The target is a DUF6894 domain-containing protein from Methylobacteriaceae.

Target sequence: MPRFYIDTHDHISVVDEDGYDLPNEAAVRALVQRSLVGMAAEAALARSASRIRADVRDETGQRVMSATVSVAIEWAEEAGDGNGVLE

Starting nanobody, numbered sequentially along the chain: QVQLVETGGGLVQAGGSLRLSCATSGFIRIIEGAGWYRQAPGKERELVASIWSDGSTYYADSVKGRFTISRDNAKNTISLEMNSLKPDDTAVYYCNIITVGSGPRQNWGQGTQVTVSS

Here is the predicted structure of the unmutated complex.
């Protein structure tokens, strides 16, 4: 079974040194997608803007998938850019 | 906090059978996958069998046809039925689950010894 290393980058970076034995790309994508949704929900409760990235590496260390979610919460009187990530 | 407790290990003669069980307890998250690993002295830990949320299973070639992984959602247990055991199956067996929440997580049991005598 192939092994994948899932690094996450939010307000901190977590480098996965253990890896996950996952049967295929669909399982990797599902785990990453659900993990990013959970991290985004937490970030939205804590900060008005966040960018969260997951990088997936294979056993050779090569990146095989990257996923990003962005969260922006904006009050109406602050709106100005339509796609802004506020700090 | 999730805790995993393995049971069912022990000493058995070659050709015998054992059933390992892994009980999960504590705060229960969504489980994406579960598996059994083993580690013999001087060797790297290897995946023996896994079962996934869609019901699919995986087995290492060395155990295909002899081992069966199953999951009982009502009891929150993951089992490994081991038949036709060989001395080469001697190892510490670990239960593992993969969960999601705030980021991906793996959880490991403390291990149970399986010893197969010839």
């Amino acid at each position: 079974m192939p092994r994948f290393y899932i690094d996450t980058h939010d307000h901190i970076s977590v480098v996965d040194e253990d890896g996950y034995d996952l049967p295929n790309e669909a399982a990797v994508r599902a785990l990453v997608q659900r993990s990013l949704v959970g991290m985004a929900a937490e970030a939205a409760l804590a900060r008005s803007a966040s960018r969260i990235r997951a990088d997936v590496r294979d056993e050779t260390g090569q990146r095989v998938m990257s996923a990003t979610v962005s969260v922006a919460i904006e009050w109406a009187e602050e709106a100005g850019d339509g796609n802004g990530v506020l700090e | 906090q999730v805790q995993l407790v393995e049971t069912g290990g022990g000493l058995v003669q070659a050709g015998g059978s054992l059933r390992l069980s892994c009980a999960t307890s504590g705060f229960i998250r969504i489980i994406e996958g579960a598996g059994w690993y083993r580690q013999a002295p001087g060797k790297e830990r290897e995946l023996v069998a896994s079962i996934w949320s869609d019901g699919s299973t995986y087995y290492a070639d060395s155990v295909k046809g002899r081992f069966t992984i199953s999951r009982d959602n009502a009891k929150n247990t993951i089992s490994l039925e081991m038949n036709s055991l060989k001395p080469d199956d001697t190892a510490v067996y670990y239960c593992n689950i993969i969960t999601v929440g705030s980021g991906p997580r793996q959880n490991w049991g403390q291990g149970t010894q399986v010893t197969v005598s010839s």

All structures and binding changes here are computational predictions, not measurements.

Judged against the starting nanobody, the R29S+V100T candidate's predicted hold on the target is firmer. Binder position 29, in CDR1, makes no lasting contact with either side chain. In CDR3, V100 rests against target R34, whereas T100 also reaches L31 and S35. Threonine's hydroxyl may suit this partly polar helix face, though neither substitution is tested alone. Binder P104 trades side-chain contact with target Y20 for I6. This candidate becomes the running best.

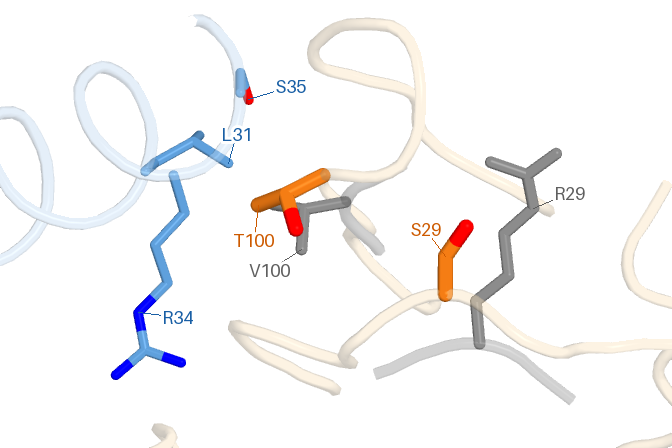
V100T and R29S near target L31, R34 and S35, with old side chains gray, new ones orange and target residues blue. Only one of the repeated predictions is pictured each time, with dashes for its possible hydrogen bonds; only those that persist from model to model count as bonds in the text.

I30L in CDR1, when compared with the running best, produces roughly equivalent predicted binding. Isoleucine only grazes target R34 and leucine has no steady contact, so little seems at stake. I30 stays.

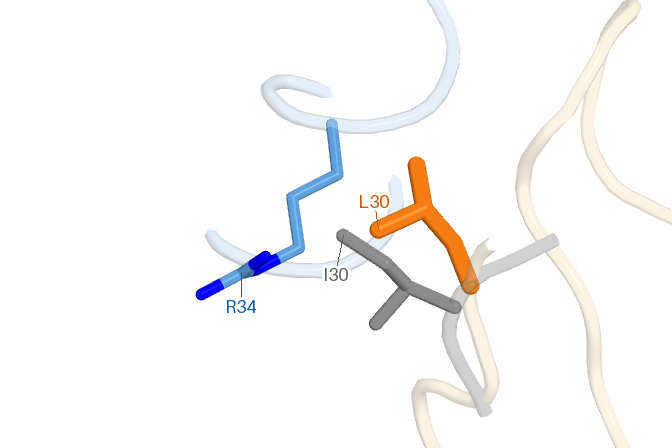
I30L beside target R34.

All told, E32Y+Y58K+T99I+T100D is predicted to bind far more weakly. It yields no reliable pose, so only the old contacts offer clues. Binder E32 forms a salt bridge with target R34 that tyrosine cannot reproduce, and Y58 lies against target M1. In CDR3, T99 brushes target L31 and S35, while T100D would put a charge beside the nonpolar L31. None is kept.

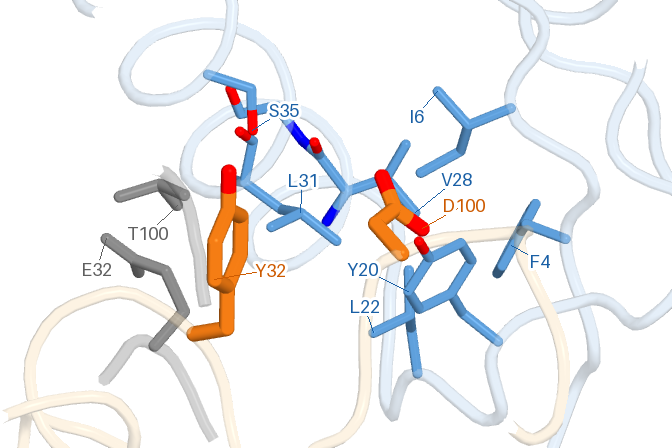
E32Y and T100D overlaid on the earlier pose, with target residues including Y20, L31 and S35.

Against the running best, G101F+R105H in CDR3 has a much looser predicted hold and is dropped. The model cannot place it confidently. G101 skims target S35, G38 and M39, where a rigid ring may not fit. Binder R105 hydrogen-bonds to target Y20 through its backbone, which histidine could also do in principle.

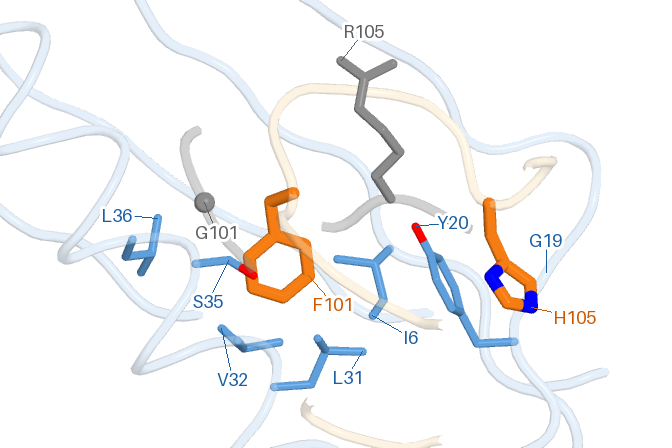
G101F and R105H overlaid on the earlier pose, with target residues including Y20, L31 and S35.

T100V+S102K produces looser predicted binding than the running best. Binder K102 replaces serine's hydrogen bond to target E42 with a salt bridge, but V100 gives up target L31, and binder P104 loses target I6. An added charge pair evidently need not improve a design, and both substitutions are set aside.

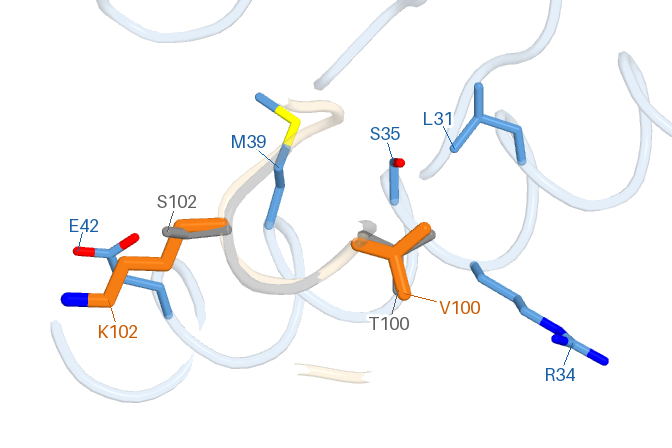
T100V and S102K with target L31, R34, S35, M39 and E42.

Overall, S50L+S102R is expected to bind more weakly and is not retained. Binder R102 touches target E42 without a salt bridge, and serine's hydrogen bond is gone. In CDR2, L50 brushes target L22 and P23 instead of M1. Nearby contacts rearrange: binder W52 exchanges target P23 for A27, and E32 loses target L31. Either substitution could be responsible.

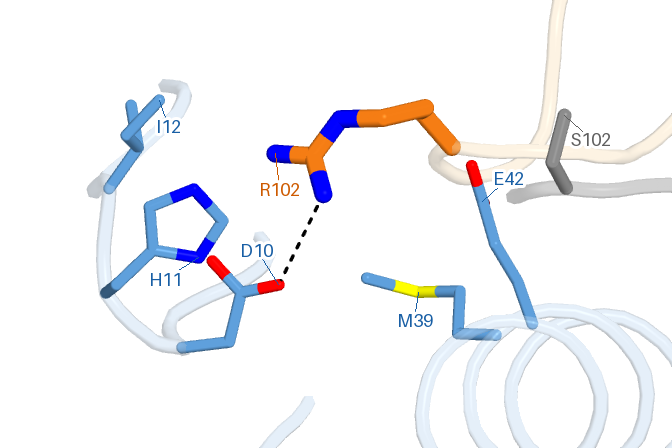
S102R with target residues including M39 and E42.

Measured by prediction against the running best, the hold of I98K+T99S+S102T+P104N is far looser, with no dependable pose. Binder I98 sits against target Y20 and L31, and P104 against I6, T8, L31 and S35. Polar replacements plausibly spoil this largely hydrophobic patch, although the milder changes at 99 and 102 may contribute. The running best stands.

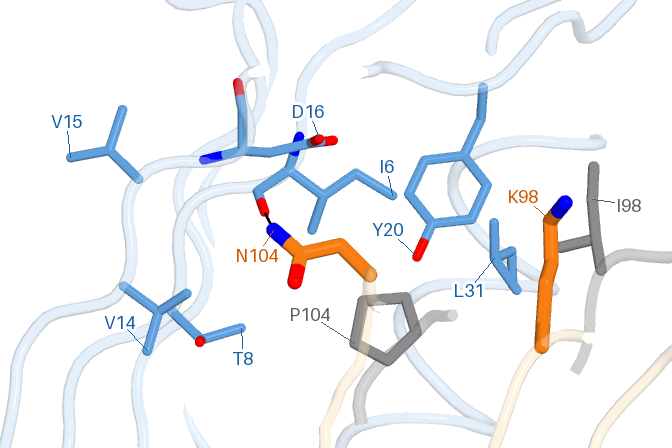
P104N and I98K with target residues including I6, T8, Y20 and L31.

G101Y+G103M, compared with the running best, produces much looser predicted binding and is discarded. No trustworthy pose emerges. Both binder glycines lie lightly against target S35 and M39, so the new side chains might crowd the helix or restrict how CDR3 bends.

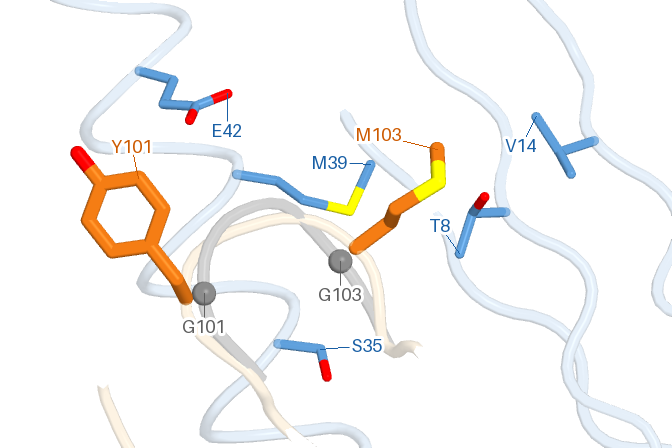
G103M and G101Y with target residues including S35, M39 and E42.

Taken together, Y58R+G101Y+S102Q+R105L is predicted to bind far more weakly and is left behind. Its placement is uncertain. It alters the binder residues that meet target M1, E42 and Y20, and again puts a ring at 101, so the cause cannot be isolated.

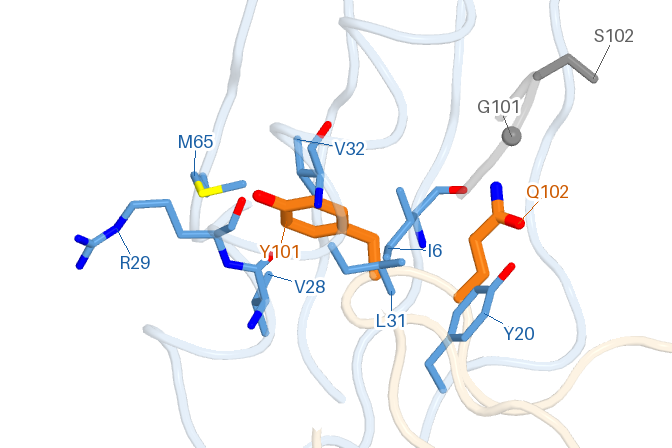
G101Y and S102Q overlaid on the earlier pose, with target residues including I6, Y20 and L31.

Next to the running best, W52A+Y58H+I98V+Q106L has a far looser modelled hold and no convincing pose. Alanine removes the CDR2 ring covering target L22 and P23, histidine changes the partner of target M1, and valine offers less surface to target Y20 and L31. Leucine also lacks the amide with which binder Q106 hydrogen-bonds to the target G19 backbone. None carries forward.

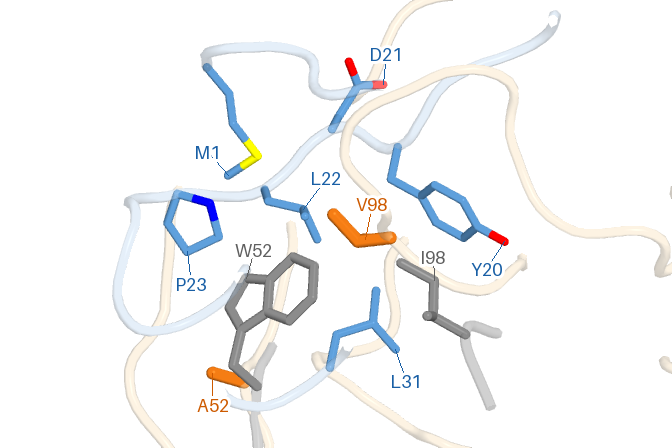
W52A and I98V overlaid on the earlier pose, with target L22, P23, Y20 and L31 among those drawn.

G101R in CDR3 produces tighter predicted binding and becomes the running best. Glycine grazes target S35, G38 and M39, while arginine grazes G38, M39 and E42, and binder P104 loses target L31. These contacts do not explain the gain, though a flexible positive side chain near the acidic E42 may help. Position 101 can clearly accommodate more than glycine.

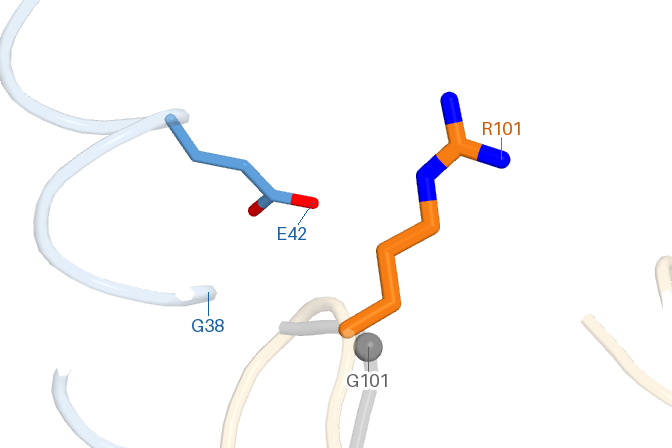
G101R near target G38 and E42.

All told, E32Q+S53A+Y58S+G103A is predicted to bind much more weakly and is passed over. No pose is well supported. Glutamine removes the charge that pairs binder E32 with target R34, and serine removes the ring beside target M1. Binder S53 and G103 have only glancing contacts with the target helix, though G103 may matter for loop shape.

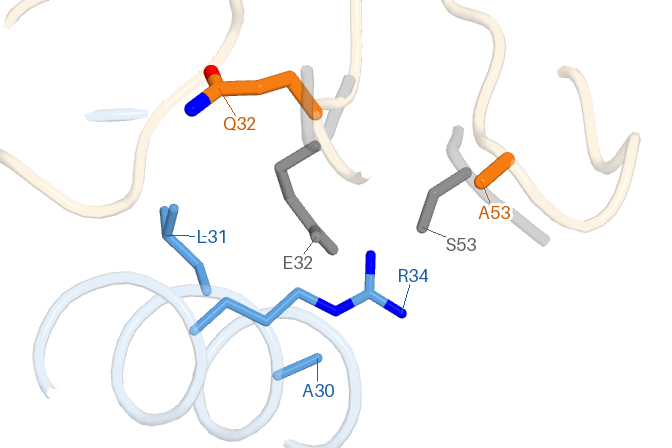
E32Q and S53A overlaid on the earlier pose, with target A30, L31 and R34.

Judged against the running best, Q106N's predicted hold is about the same. The shorter CDR3 amide preserves both the hydrogen bond to the target G19 backbone and contact with Y20. Binder P104 also regains target Y20, to no clear benefit. Q106 remains.

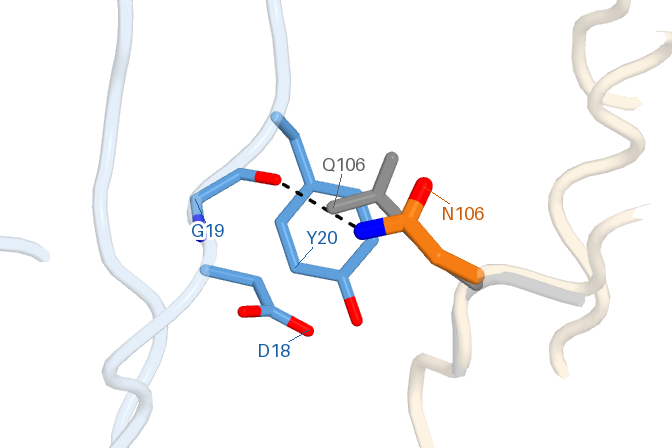
Q106N with target D18, G19 and Y20.

A34V+W52F+S102Y+Q106N produces tighter predicted binding than the running best and takes its place. Binder F52 keeps target L22 and P23 and adds M1, while Y102 lies against target E42 in place of serine's hydrogen bond. Binder N106 and framework W108 now hydrogen-bond to target D18, and P104 recovers target Y20. Binder position 34 has no steady contact either way. Since Q106N alone changes little, the gain presumably needs at least one of its companions.

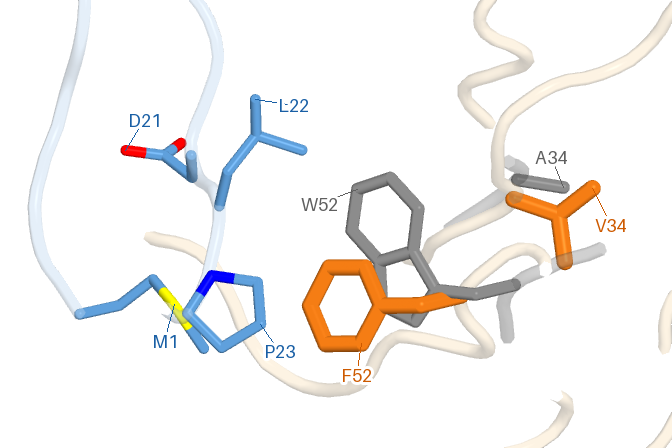
W52F and A34V with target M1, D21, L22 and P23.

On the whole, Y58V+P104T is expected to bind far more weakly, and no credible pose is found. Valine shortens the binder's reach toward target M1. Threonine replaces a proline nestled among target I6, T8, Y20, L31 and S35, whose rigidity may also position its backbone hydrogen bond to Y20. Both original residues stay.

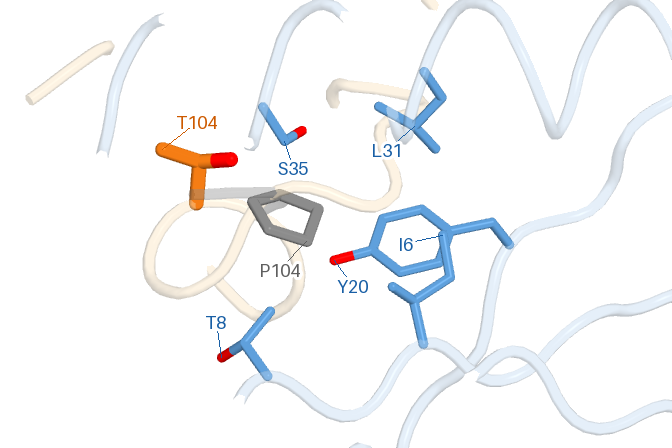
P104T overlaid on the earlier pose, with target I6, T8, Y20, L31 and S35.

Against the running best, F52P+Y58E+Y102E+N106S has a much looser predicted hold and is not adopted. The pose shifts. Binder P52 retains only target P23, although E58 still meets target M1. Binder E102 sits near the like-charged target E42, probably repelling it. Binder S106 merely brushes target Y20, and the hydrogen bonds to D18 and G19 disappear.

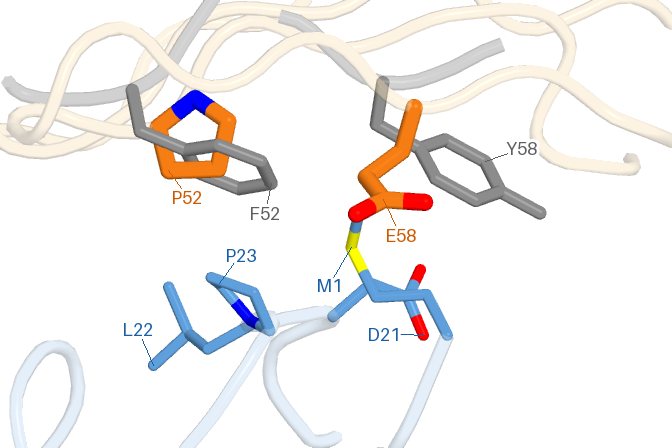
F52P and Y58E with target M1, D21, L22 and P23.

I98S+T100G+G103Y+P104A produces far looser predicted binding and no reliable pose, leaving the running best unchanged. It trims the CDR3 side chains that cover target Y20, L31, R34 and S35, while adding a ring where glycine skirts S35 and M39. Lost packing and crowding are both plausible causes.

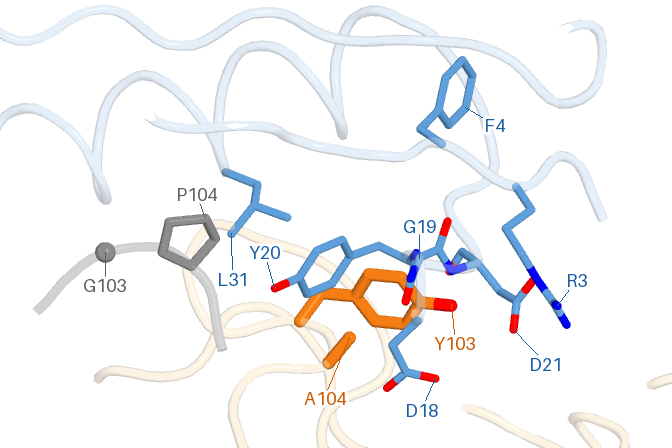
P104A and G103Y overlaid on the earlier pose, with target residues including G19, Y20 and L31.

The best design overall carries R29S+A34V+W52F+V100T+G101R+S102Y+Q106N. It has a confidently modelled interface and is predicted to bind far better than the starting nanobody.

Final sequence: QVQLVETGGGLVQAGGSLRLSCATSGFISIIEGVGWYRQAPGKERELVASIFSDGSTYYADSVKGRFTISRDNAKNTISLEMNSLKPDDTAVYYCNIITTRYGPRNNWGQGTQVTVSS

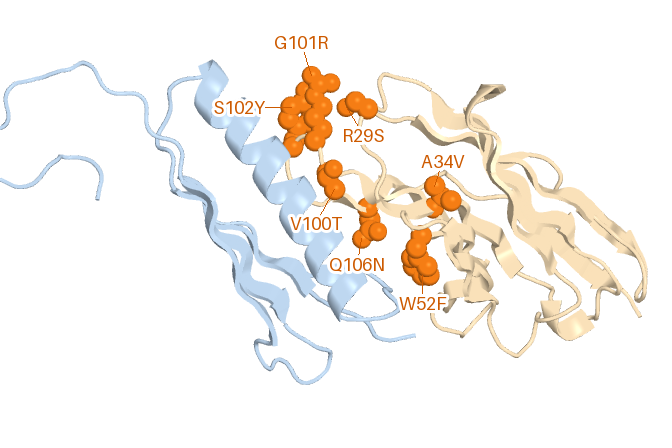
The whole final complex, with the target pale blue, the binder pale orange and side chains that differ from the start as orange spheres.

For this target, the predictions favor a nonpolar CDR3 center, with binder I98 and P104 against target Y20 and L31, and T100 alongside R34 and S35. They favor aromatic rings at binder 52 and 58 over the target's M1, L22 and P23 patch, and an acidic residue at binder 32 opposite target R34. The target's D18 to D21 loop takes polar partners: an amide at binder 106, the backbone of 104 and 105, and framework Y37, R45 and W108. Near target E42, the favored arrangement is arginine at binder 101 with serine or tyrosine at 102.

The predictions argue against shrinking or adding polarity to the hydrophobic center, removing the CDR2 rings or E32's charge, replacing G103, and placing a ring at 101 or a charge at 102. These cautions all come from combined substitutions, so the cost of each one alone remains uncertain.